# Designing an antibody against a Nitrospira NusG-like protein

A histidine on one of the target's helices marks this site, offering a ring that can both pack and hydrogen-bond. The target is a NusG-like N-terminal domain-containing protein from Nitrospira sp., possibly just one domain of it, and the binder is an antibody Fv. All structures and binding effects here are computed, and only experiments could confirm them.

Target sequence: MSGKTKLKRLGVGWYLIQCKGRQERMADLNLHRLGVHSLCPQITRQKIARGKSLTVREPLFPGYLFVYVDMTQEFRKVAYAKGVLRVVMFGAQPAYVGEDIIHTIRSRIQNGYIVLSPPPQLPLTPGQIVHVKNGPFAGFEAIFKQEFSGTQRVALLMKAVAYQGRIIIDRNSVGF

Starting design: VH: EVQLQQSGAELVKPGASVKLSCTASGFIDYPNYIHWVKQRPEKGLEWIGRIYIYYGIIKYDPKFQDKATITADTSSNTAYLQLSSLTSEDTAVYYCAGEEPLRLKYWGQGTTLTVSS VL: DIQMTQSPASLSASVGETVTITCRASGNINSNLAWYQQKQGKSPQLLVYNAKKLADGVPSRFSGSGSGTQYSLKINSLQPEDFGSYYCQHFMGNDYTFGGGTKLEIK

This is the structural model for those sequences.
Amino acid sequence: MSGKTKLKRLGVGWYLIQCKGRQERMADLNLHRLGVHSLCPQITRQKIARGKSLTVREPLFPGYLFVYVDMTQEFRKVAYAKGVLRVVMFGAQPAYVGEDIIHTIRSRIQNGYIVLSPPPQLPLTPGQIVHVKNGPFAGFEAIFKQEFSGTQRVALLMKAVAYQGRIIIDRNSVGF
Amino acid sequence: EVQLQQSGAELVKPGASVKLSCTASGFIDYPNYIHWVKQRPEKGLEWIGRIYIYYGIIKYDPKFQDKATITADTSSNTAYLQLSSLTSEDTAVYYCAGEEPLRLKYWGQGTTLTVSS
Amino acid sequence: DIQMTQSPASLSASVGETVTITCRASGNINSNLAWYQQKQGKSPQLLVYNAKKLADGVPSRFSGSGSGTQYSLKINSLQPEDFGSYYCQHFMGNDYTFGGGTKLEIK
């Protein structure tokens, strides 16, 4: 696979940010105070603790959020914001997040939160035909399933963002 | 479908204050910023300021800093624009607008304010 | 403060013509610019953002261009529904001022 890292994609767009442990809301608040547009998607879910069902709010992607910035001008502002651990990098380049990924996430937000989809009520029967969707983001929709953990959602996000980075690098590595 | 519903028309006397409201509903995502925009009769658009409802973070155009007070109620997802010491120059349509990053994507219907003796 | 100078202030054109509206910023706004259409008696509607990106549902006869301090909105093959007022807005710094507007009239 291409080992070349293109120096582009430092302009205006969405970028992936890693937060300090359990400081996603702190980072989000401080980024907004600095005038940086940020998105920290939240979910609600039920949690069983000592036999009681509790409704909790937590990040869709624990430890991560997105910023919309001109990274050529605002890298230091973002990187040094309180609650931010680092700008996620692919090699020497900030991790650009494509608008398709952001749209997928934002399309599921209702009243400021995402409600995860419950598991299917009936398991698939043997021989049942299941239509599998293909494409560069196949499987990413699993982030909305209740059975997926925050760690699994982060892994799916990283795969999707890395895949987009490889596609952009490969296309731009082709000579003009 | 995202909607921004504004309060009704206002007729007020000079020197009074008025408080206009803008309630957001029907989101795919919630608007993080609500902007206020003034349009005098046969004039262009003037940006007044914005509020990030969730955190209460506010910015004003300096021209409006002593005229306008922007507040919000997070529980009702409502932004308010209070205008003080009204004069005939405050007669205008006032719009609220919902931001997506660096653009005003959602617009209310406008509230007509008339300041008249 | 960044000032926006929009030109022309008014423009008459016929259906089928191509027109161009410009905005000049007093300082570099790094393509942080949006264009809006406002039909008489209606709220503004977003047309273009990031200087060049069309908003959802906007016909491809609209296009934005420019960088730095100079930006343009082009409308190819004008349709009857395109007449109205057009505004640019920058999103740089702490005040997000509009251009003065362009009234596009039939004929």
């Amino acid at each position: 696979m291409s080992g070349k890292t293109k120096l582009k994609r430092l302009g205006v767009g969405w970028y992936l940010i890693q937060c300090k442990g359990r400081q996603e809301r702190m980072a989000d608040l401080n980024l907004h105070r600095l005038g940086v547009h940020s998105l920290c998607p939240q979910i609600t879910r039920q949690k069983i603790a000592r036999g009681k069902s509790l409704t909790v709010r937590e990040p869709l992607f624990p430890g991560y959020l997105f910023v919309y910035v001109d990274m050529t001008q605002e890298f230091r502002k973002v990187a040094y914001a309180k609650g931010v651990l680092r700008v996620v990098m692919f090699g020497a380049q900030p991790a650009y997040v494509g608008e398709d990924i952001i749209h997928t996430i934002r399309s599921r937000i209702q009243n400021g939160y995402i409600v995860l989809s419950p598991p299917p009520q009936l398991p698939l029967t043997p021989g049942q035909i299941v239509h599998v969707k293909n494409g560069p983001f196949a499987g990413f929709e699993a982030i909305f399933k209740q059975e997926f953990s925050g760690t699994q959602r982060v892994a799916l996000l990283m795969k999707a963002v890395a895949y987009q980075g490889r596609i952009i690098i490969d296309r731009n590595s082709v000579g003009f | 479908e995202v909607q921004l519903q504004q309060s009704g028309a206002e007729l007020v006397k000079p020197g009074a204050s008025v408080k206009l409201s803008c309630t957001a509903s029907g989101f795919i995502d919630y608007p993080n910023y609500i902007h206020w925009v003034k349009q005098r009769p046969e004039k262009g658009l003037e940006w007044i300021g914005r509020i990030y409802i969730y955190y209460g973070i506010i910015k004003y155009d300096p021209k409006f800093q002593d005229k306008a007070t922007i507040t919000a109620d997070t529980s009702s997802n409502t932004a308010y624009l209070q205008l003080s010491s009204l004069t005939s120059e405050d007669t205008a349509v006032y719009y609220c607008a919902g931001e997506e990053p660096l653009r005003l994507k959602y617009w209310g219907q406008g509230t007509t304010l008339t300041v008249s003796s | 403060d960044i000032q926006m100078t929009q030109s022309p202030a008014s423009l008459s054109a016929s259906v089928g013509e191509t027109v161009t509206i410009t905005c000049r910023a007093s300082g570099n706004i790094n393509s942080n610019l949006a264009w809006y259409q406002q039909k008489q008696g209606k709220s503004p509607q977003l047309l273009v953002y990031n200087a060049k990106k069309l908003a959802d549902g906007v016909p491809s006869r609209f296009s934005g261009s420019g960088s730095g301090t100079q930006y343009s909105l082009k409308i190819n093959s004008l349709q009857p529904e395109d007449f109205g007022s057009y505004y640019c807005q920058h999103f740089m710094g702490n005040d997000y001022t509009f251009g003065g507007g362009t009234k596009l009239e039939i004929k």

Numbering is sequential along each chain. Each candidate is built on and compared with the incumbent, the best design so far.

## 1. What do heavy-chain Y33F and Y55K do?

They are predicted to impair binding severely, so the starting design stays. In that design, heavy-chain Y33 (CDR-H1) packs against target H32 and H37, while heavy-chain Y55 (CDR-H2) hydrogen-bonds to target D28 and lies against D28, L29 and H32. Phenylalanine lacks the hydroxyl, and lysine lacks the ring. The candidate cannot be placed reliably on the target, and neither change can yet be singled out.

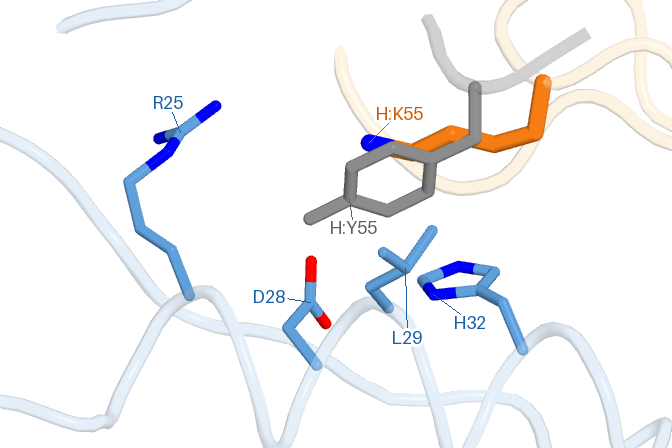
Heavy-chain Y55K near target R25, D28, L29 and H32, with the old side chain gray, the new one orange and target residues blue. Only one of the repeated predictions is pictured each time, with dashes for its possible hydrogen bonds; the text goes by what most predictions agree on, which may be fewer bonds.

## 2. How do heavy-chain L102Y and light-chain N32Y fare?

They are expected to help greatly, and this candidate becomes the incumbent. In CDR-H3, heavy-chain Y102 keeps the leucine's packing against target H37 and Y68 and adds a hydrogen bond to the Y68 backbone. In CDR-L1, light-chain N32 only grazes target V12, whereas the tyrosine packs against V12, D70 and E74 and hydrogen-bonds to E74 and the D70 backbone.

Light-chain N30 loses its hydrogen bond to target Q73. Long rings with polar tips seem to outweigh that loss, though their separate contributions are unknown.

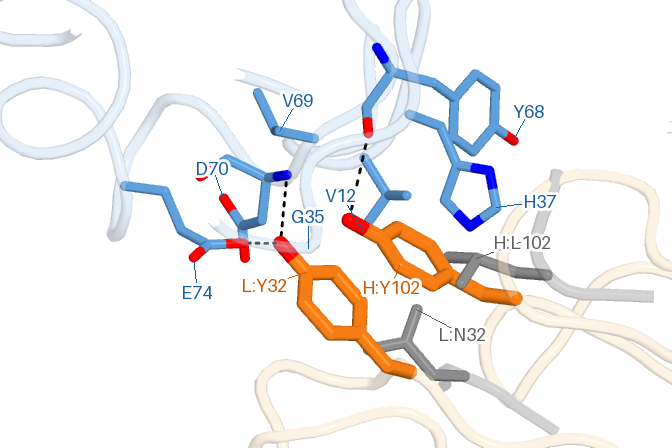
Heavy-chain L102Y and light-chain N32Y beside target V12, H37, Y68, D70 and E74.

## 3. What follows from heavy-chain Y55K and I57L?

The pair is predicted to be highly damaging and is dropped. The incumbent's heavy-chain I57 rests on target H32 and R33, along the helix that heavy-chain Y55 also covers. Again, no dependable binding pose emerges. Y55K is shared with the first candidate, suggesting that a possible charge pairing with target D28 cannot replace the ring's packing.

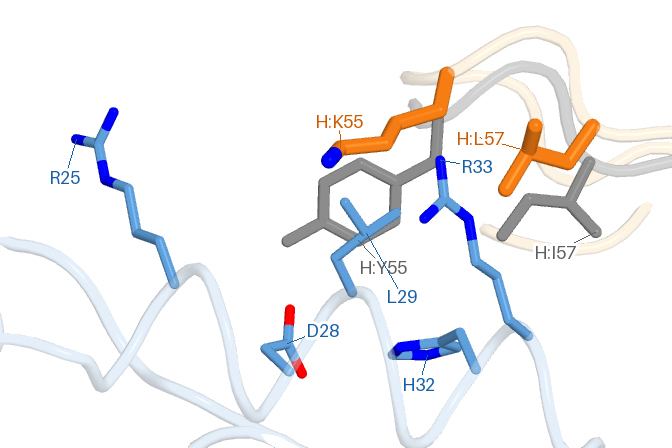
Heavy-chain Y55K and I57L laid onto the earlier pose, near target D28, L29, H32 and R33.

## 4. What about heavy-chain Y30G and Y33V?

These changes are expected to hurt, and the incumbent stands. Heavy-chain Y30, in CDR-H1, only brushes target R106, but heavy-chain Y33 packs against target H32 and H37. Neither replacement keeps steady contact, and valine is probably too short to reach the histidines. Heavy-chain Y52 also loses its hydrogen bond to target H32, while heavy-chain I57 slips off H32 and heavy-chain D29 off target I109.

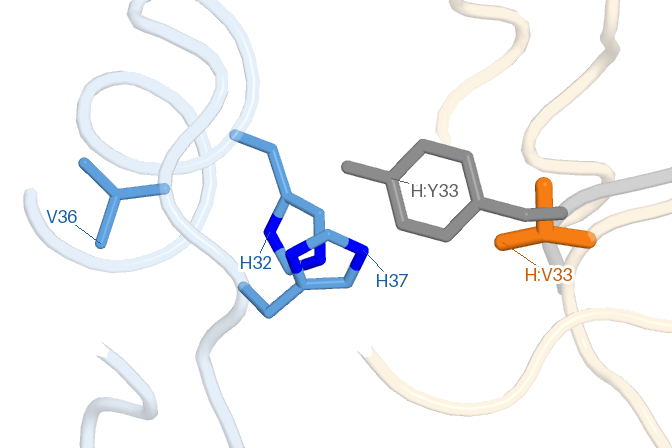
Heavy-chain Y33V beside target H32, V36 and H37.

## 5. What is the effect of heavy-chain Y52P and I57V?

The candidate is predicted to impair binding and is set aside. Both CDR-H2 positions lose steady contact, giving up the tyrosine's hydrogen bond and packing with target H32 and the isoleucine's packing with H32 and R33. Shorter side chains may leave this helix uncovered, and proline may distort the loop. Heavy-chain Y33 and Y55 lose some packing too, and new contacts with target R106 and G112 apparently do not compensate.

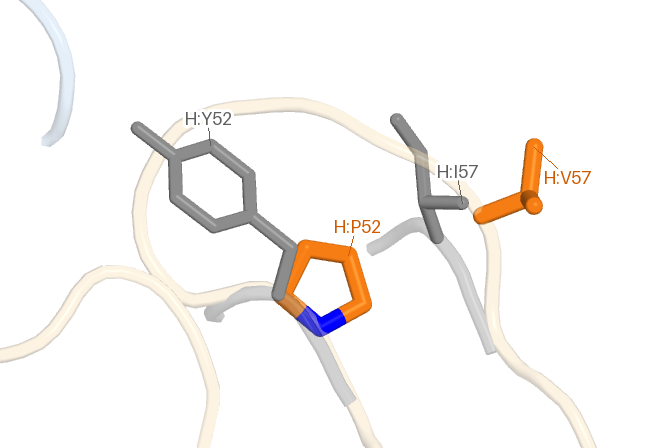
Heavy-chain Y52P and I57V, with the old binder laid onto the new pose and no target residue close enough to draw.

## 6. How do heavy-chain I57L and light-chain N30Y compare?

They are predicted to be tolerated without gain, so the incumbent stays. The leucine keeps the packing against target H32 and R33 and also reaches L29. Light-chain position 30, in CDR-L1, touches target Q73 with either side chain. Tolerance of I57L here strengthens the case against heavy-chain Y55K in candidate 3.

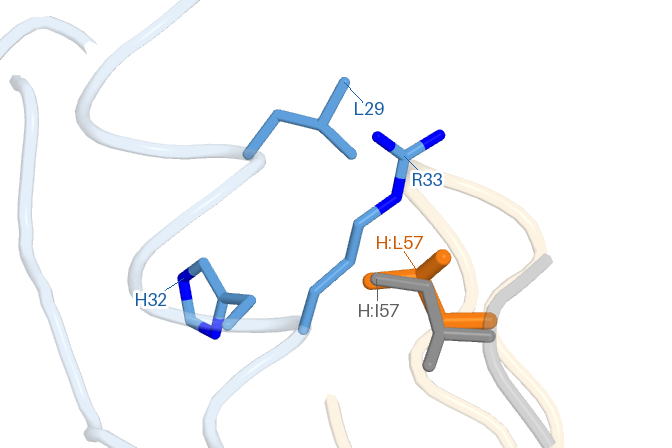
Heavy-chain I57L beside target L29, H32 and R33.

## 7. What happens with heavy-chain Y30D and light-chain N30S?

Predicted binding is about the same, and neither change is kept. The serine still packs against target Q73, so size seems to matter little there. The aspartate gives up a faint touch on target R106 and forms no steady salt bridge. Since heavy-chain Y30 appears dispensable, Y33V is the likelier problem in candidate 4.

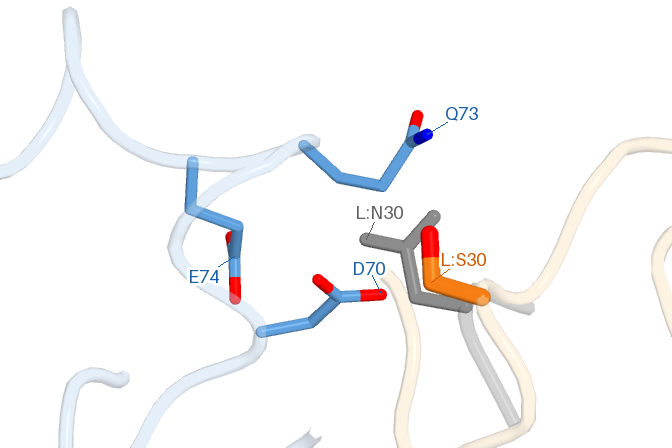
Light-chain N30S near target D70, Q73 and E74.

## 8. What do heavy-chain I28P and I57M bring?

They are expected neither to help nor to hurt, leaving the incumbent in place. In CDR-H1, isoleucine's packing against target R106 and S107 gives way to proline's glancing contact with R106 and I109. Methionine, like leucine, covers target L29, H32 and R33, suggesting that heavy-chain position 57 accepts various hydrophobic side chains of sufficient length.

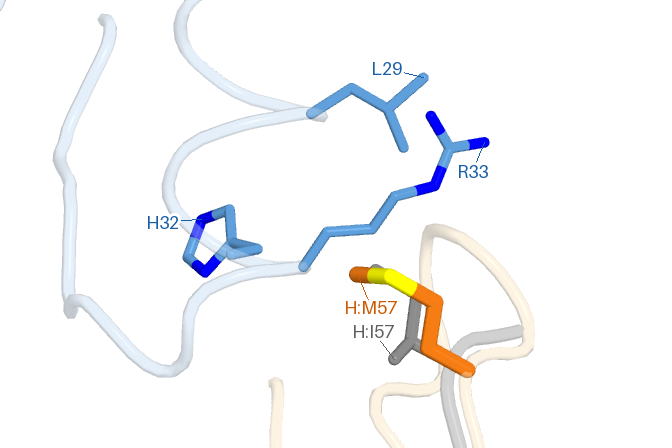
Heavy-chain I57M beside target L29, H32 and R33.

## 9. How do heavy-chain Y54L and R103Q perform?

Both together are predicted to be tolerated, with no advantage to carry forward. Heavy-chain Y54, in CDR-H2, hydrogen-bonds to target R25 in the starting design but only skims R25 and Y113 in the incumbent. Heavy-chain R103, in CDR-H3, just grazes target Y68. The replacements make no steady contact, but there is probably little to lose.

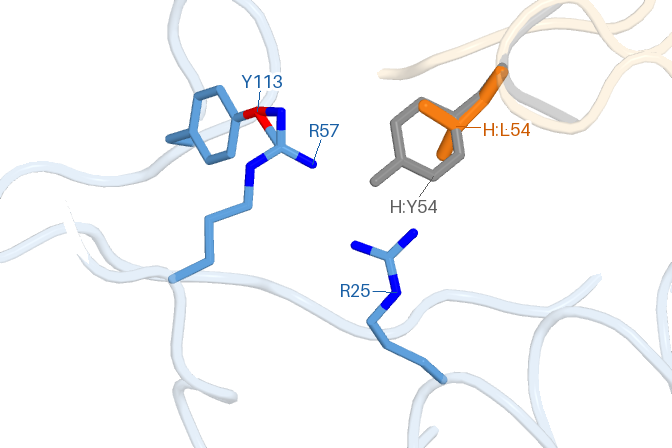
Heavy-chain Y54L near target R25, R57 and Y113.

## 10. What comes of heavy-chain Y54F and light-chain N28M?

Binding is predicted to stay about level, and the incumbent remains. The phenylalanine has no steady partner. In CDR-L1, methionine loses the asparagine's hydrogen bond to target Q73, and heavy-chain D29 no longer packs against target I109. These contacts appear to contribute little.

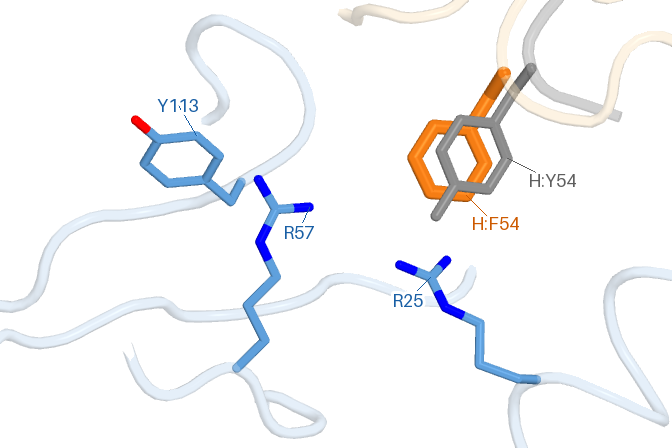
Heavy-chain Y54F near target R25, R57 and Y113.

## 11. What results from heavy-chain I28T and Y30P?

The pair is predicted to improve binding and becomes the incumbent. Heavy-chain position 28 trades packing against target R106 and S107 for a backbone-to-backbone hydrogen bond with target N111. The proline loses the tyrosine's faint touch on R106. Because the new bond uses no side chain, the gain may reflect the shape of CDR-H1, which proline could stiffen. Neither change can be credited alone.

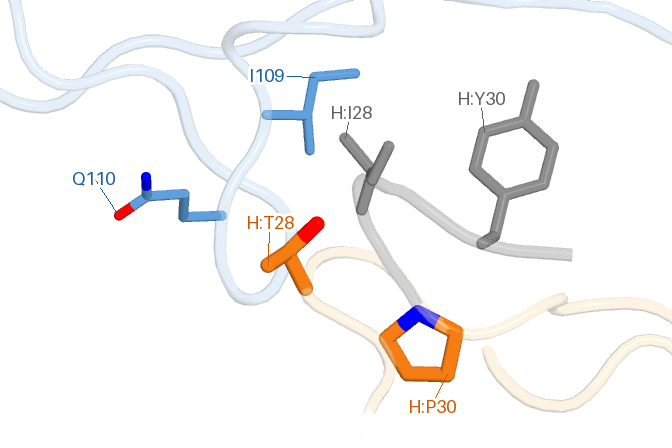
Heavy-chain I28T and Y30P near target I109 and Q110, with the old binder laid onto the new pose.

## 12. What do light-chain F91H and N94G do?

They are predicted to be damaging and are discarded. Neither CDR-L3 position contacts the target steadily, before or after. However, light-chain Y32 loses its packing against target V12, and light-chain N50 its packing against target Y68, although heavy-chain D29 gains a salt bridge with target R106. The harm may be indirect, through weaker support for neighboring loops.

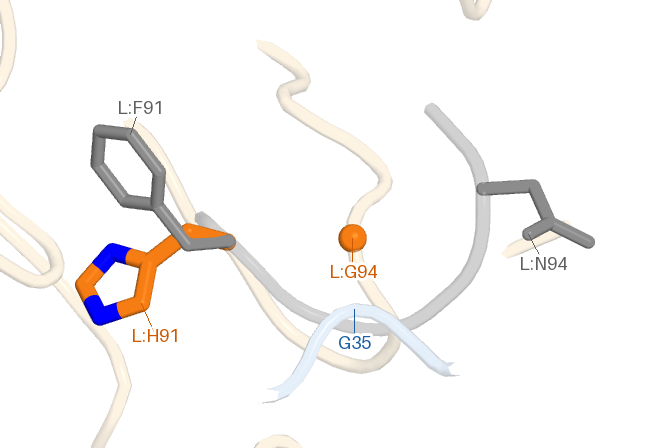
Light-chain F91H and N94G, with target G35 drawn and the old binder laid onto the new pose.

## 13. How do heavy-chain Y54K and light-chain D95I fare?

They are expected to make little difference, so the incumbent holds. Heavy-chain Y54 now has no steady contact, and the lysine forms a salt bridge with target D28. Light-chain position 95, in CDR-L3, has no steady partner either way. The new bridge brings no evident gain, perhaps because water competes for the charges.

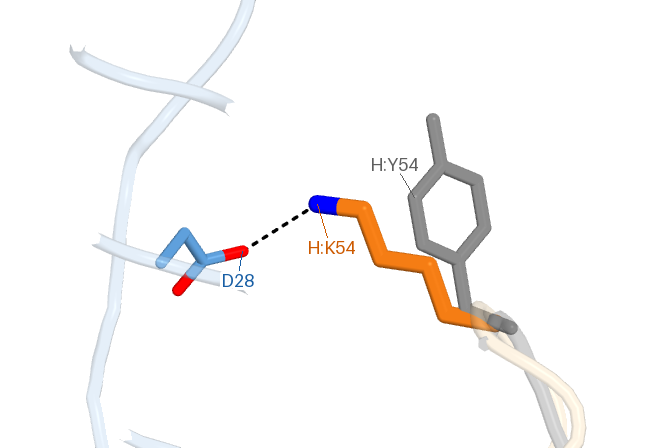
Heavy-chain Y54K beside target D28.

## 14. What about heavy-chain P31A and light-chain F91H?

This candidate is expected to hurt and is not kept. Neither position, in CDR-H1 and CDR-L3, holds the target directly in either form. Yet heavy-chain E100 loses its salt bridge with target R106, heavy-chain P101 its packing against target W14, and heavy-chain Y102 its packing against target H37. Light-chain N30 regains its hydrogen bond to target Q73. F91H also appears in candidate 12, hinting that the phenylalanine supports the binding loops, though it is never changed alone.

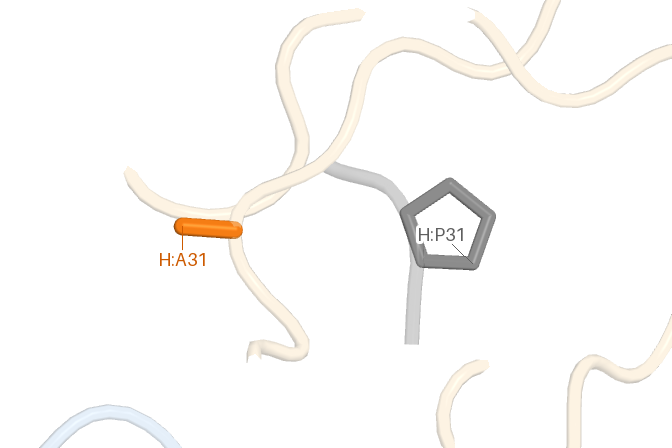
Heavy-chain P31A, with the old binder laid onto the new pose and no target residue close enough to draw.

## What this target wants

The best design is candidate 11, which carries heavy-chain I28T, Y30P and L102Y and light-chain N32Y. It is predicted to bind far better than the starting design.

Final design: VH: EVQLQQSGAELVKPGASVKLSCTASGFTDPPNYIHWVKQRPEKGLEWIGRIYIYYGIIKYDPKFQDKATITADTSSNTAYLQLSSLTSEDTAVYYCAGEEPYRLKYWGQGTTLTVSS VL: DIQMTQSPASLSASVGETVTITCRASGNINSYLAWYQQKQGKSPQLLVYNAKKLADGVPSRFSGSGSGTQYSLKINSLQPEDFGSYYCQHFMGNDYTFGGGTKLEIK

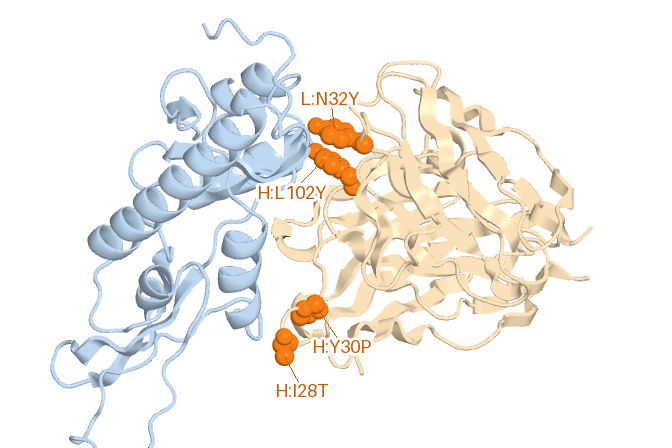
The final complex, with the target pale blue, the binder pale orange and side chains that differ from the start as orange spheres.

The predictions favor tyrosines that both pack and hydrogen-bond. Heavy-chain Y33, Y52 and Y55 surround target H32, helped by isoleucine, leucine or methionine at heavy-chain position 57. Heavy-chain Y102 and light-chain Y32 cover the patch formed by target V12, H37, Y68, D70 and E74. Heavy-chain T28 and P30 are favored as a pair.

Heavy-chain E99, E100 and P101 and light-chain N50 and K53 also contact the target, but are never varied. Heavy-chain position 54 and light-chain position 30 appear permissive, and extra contacts there do not guarantee a gain.

Although changes always come in pairs, the predictions argue most strongly against lysine at heavy-chain position 55. They also disfavor shortening the side chains around target H32 and replacing light-chain F91 with histidine.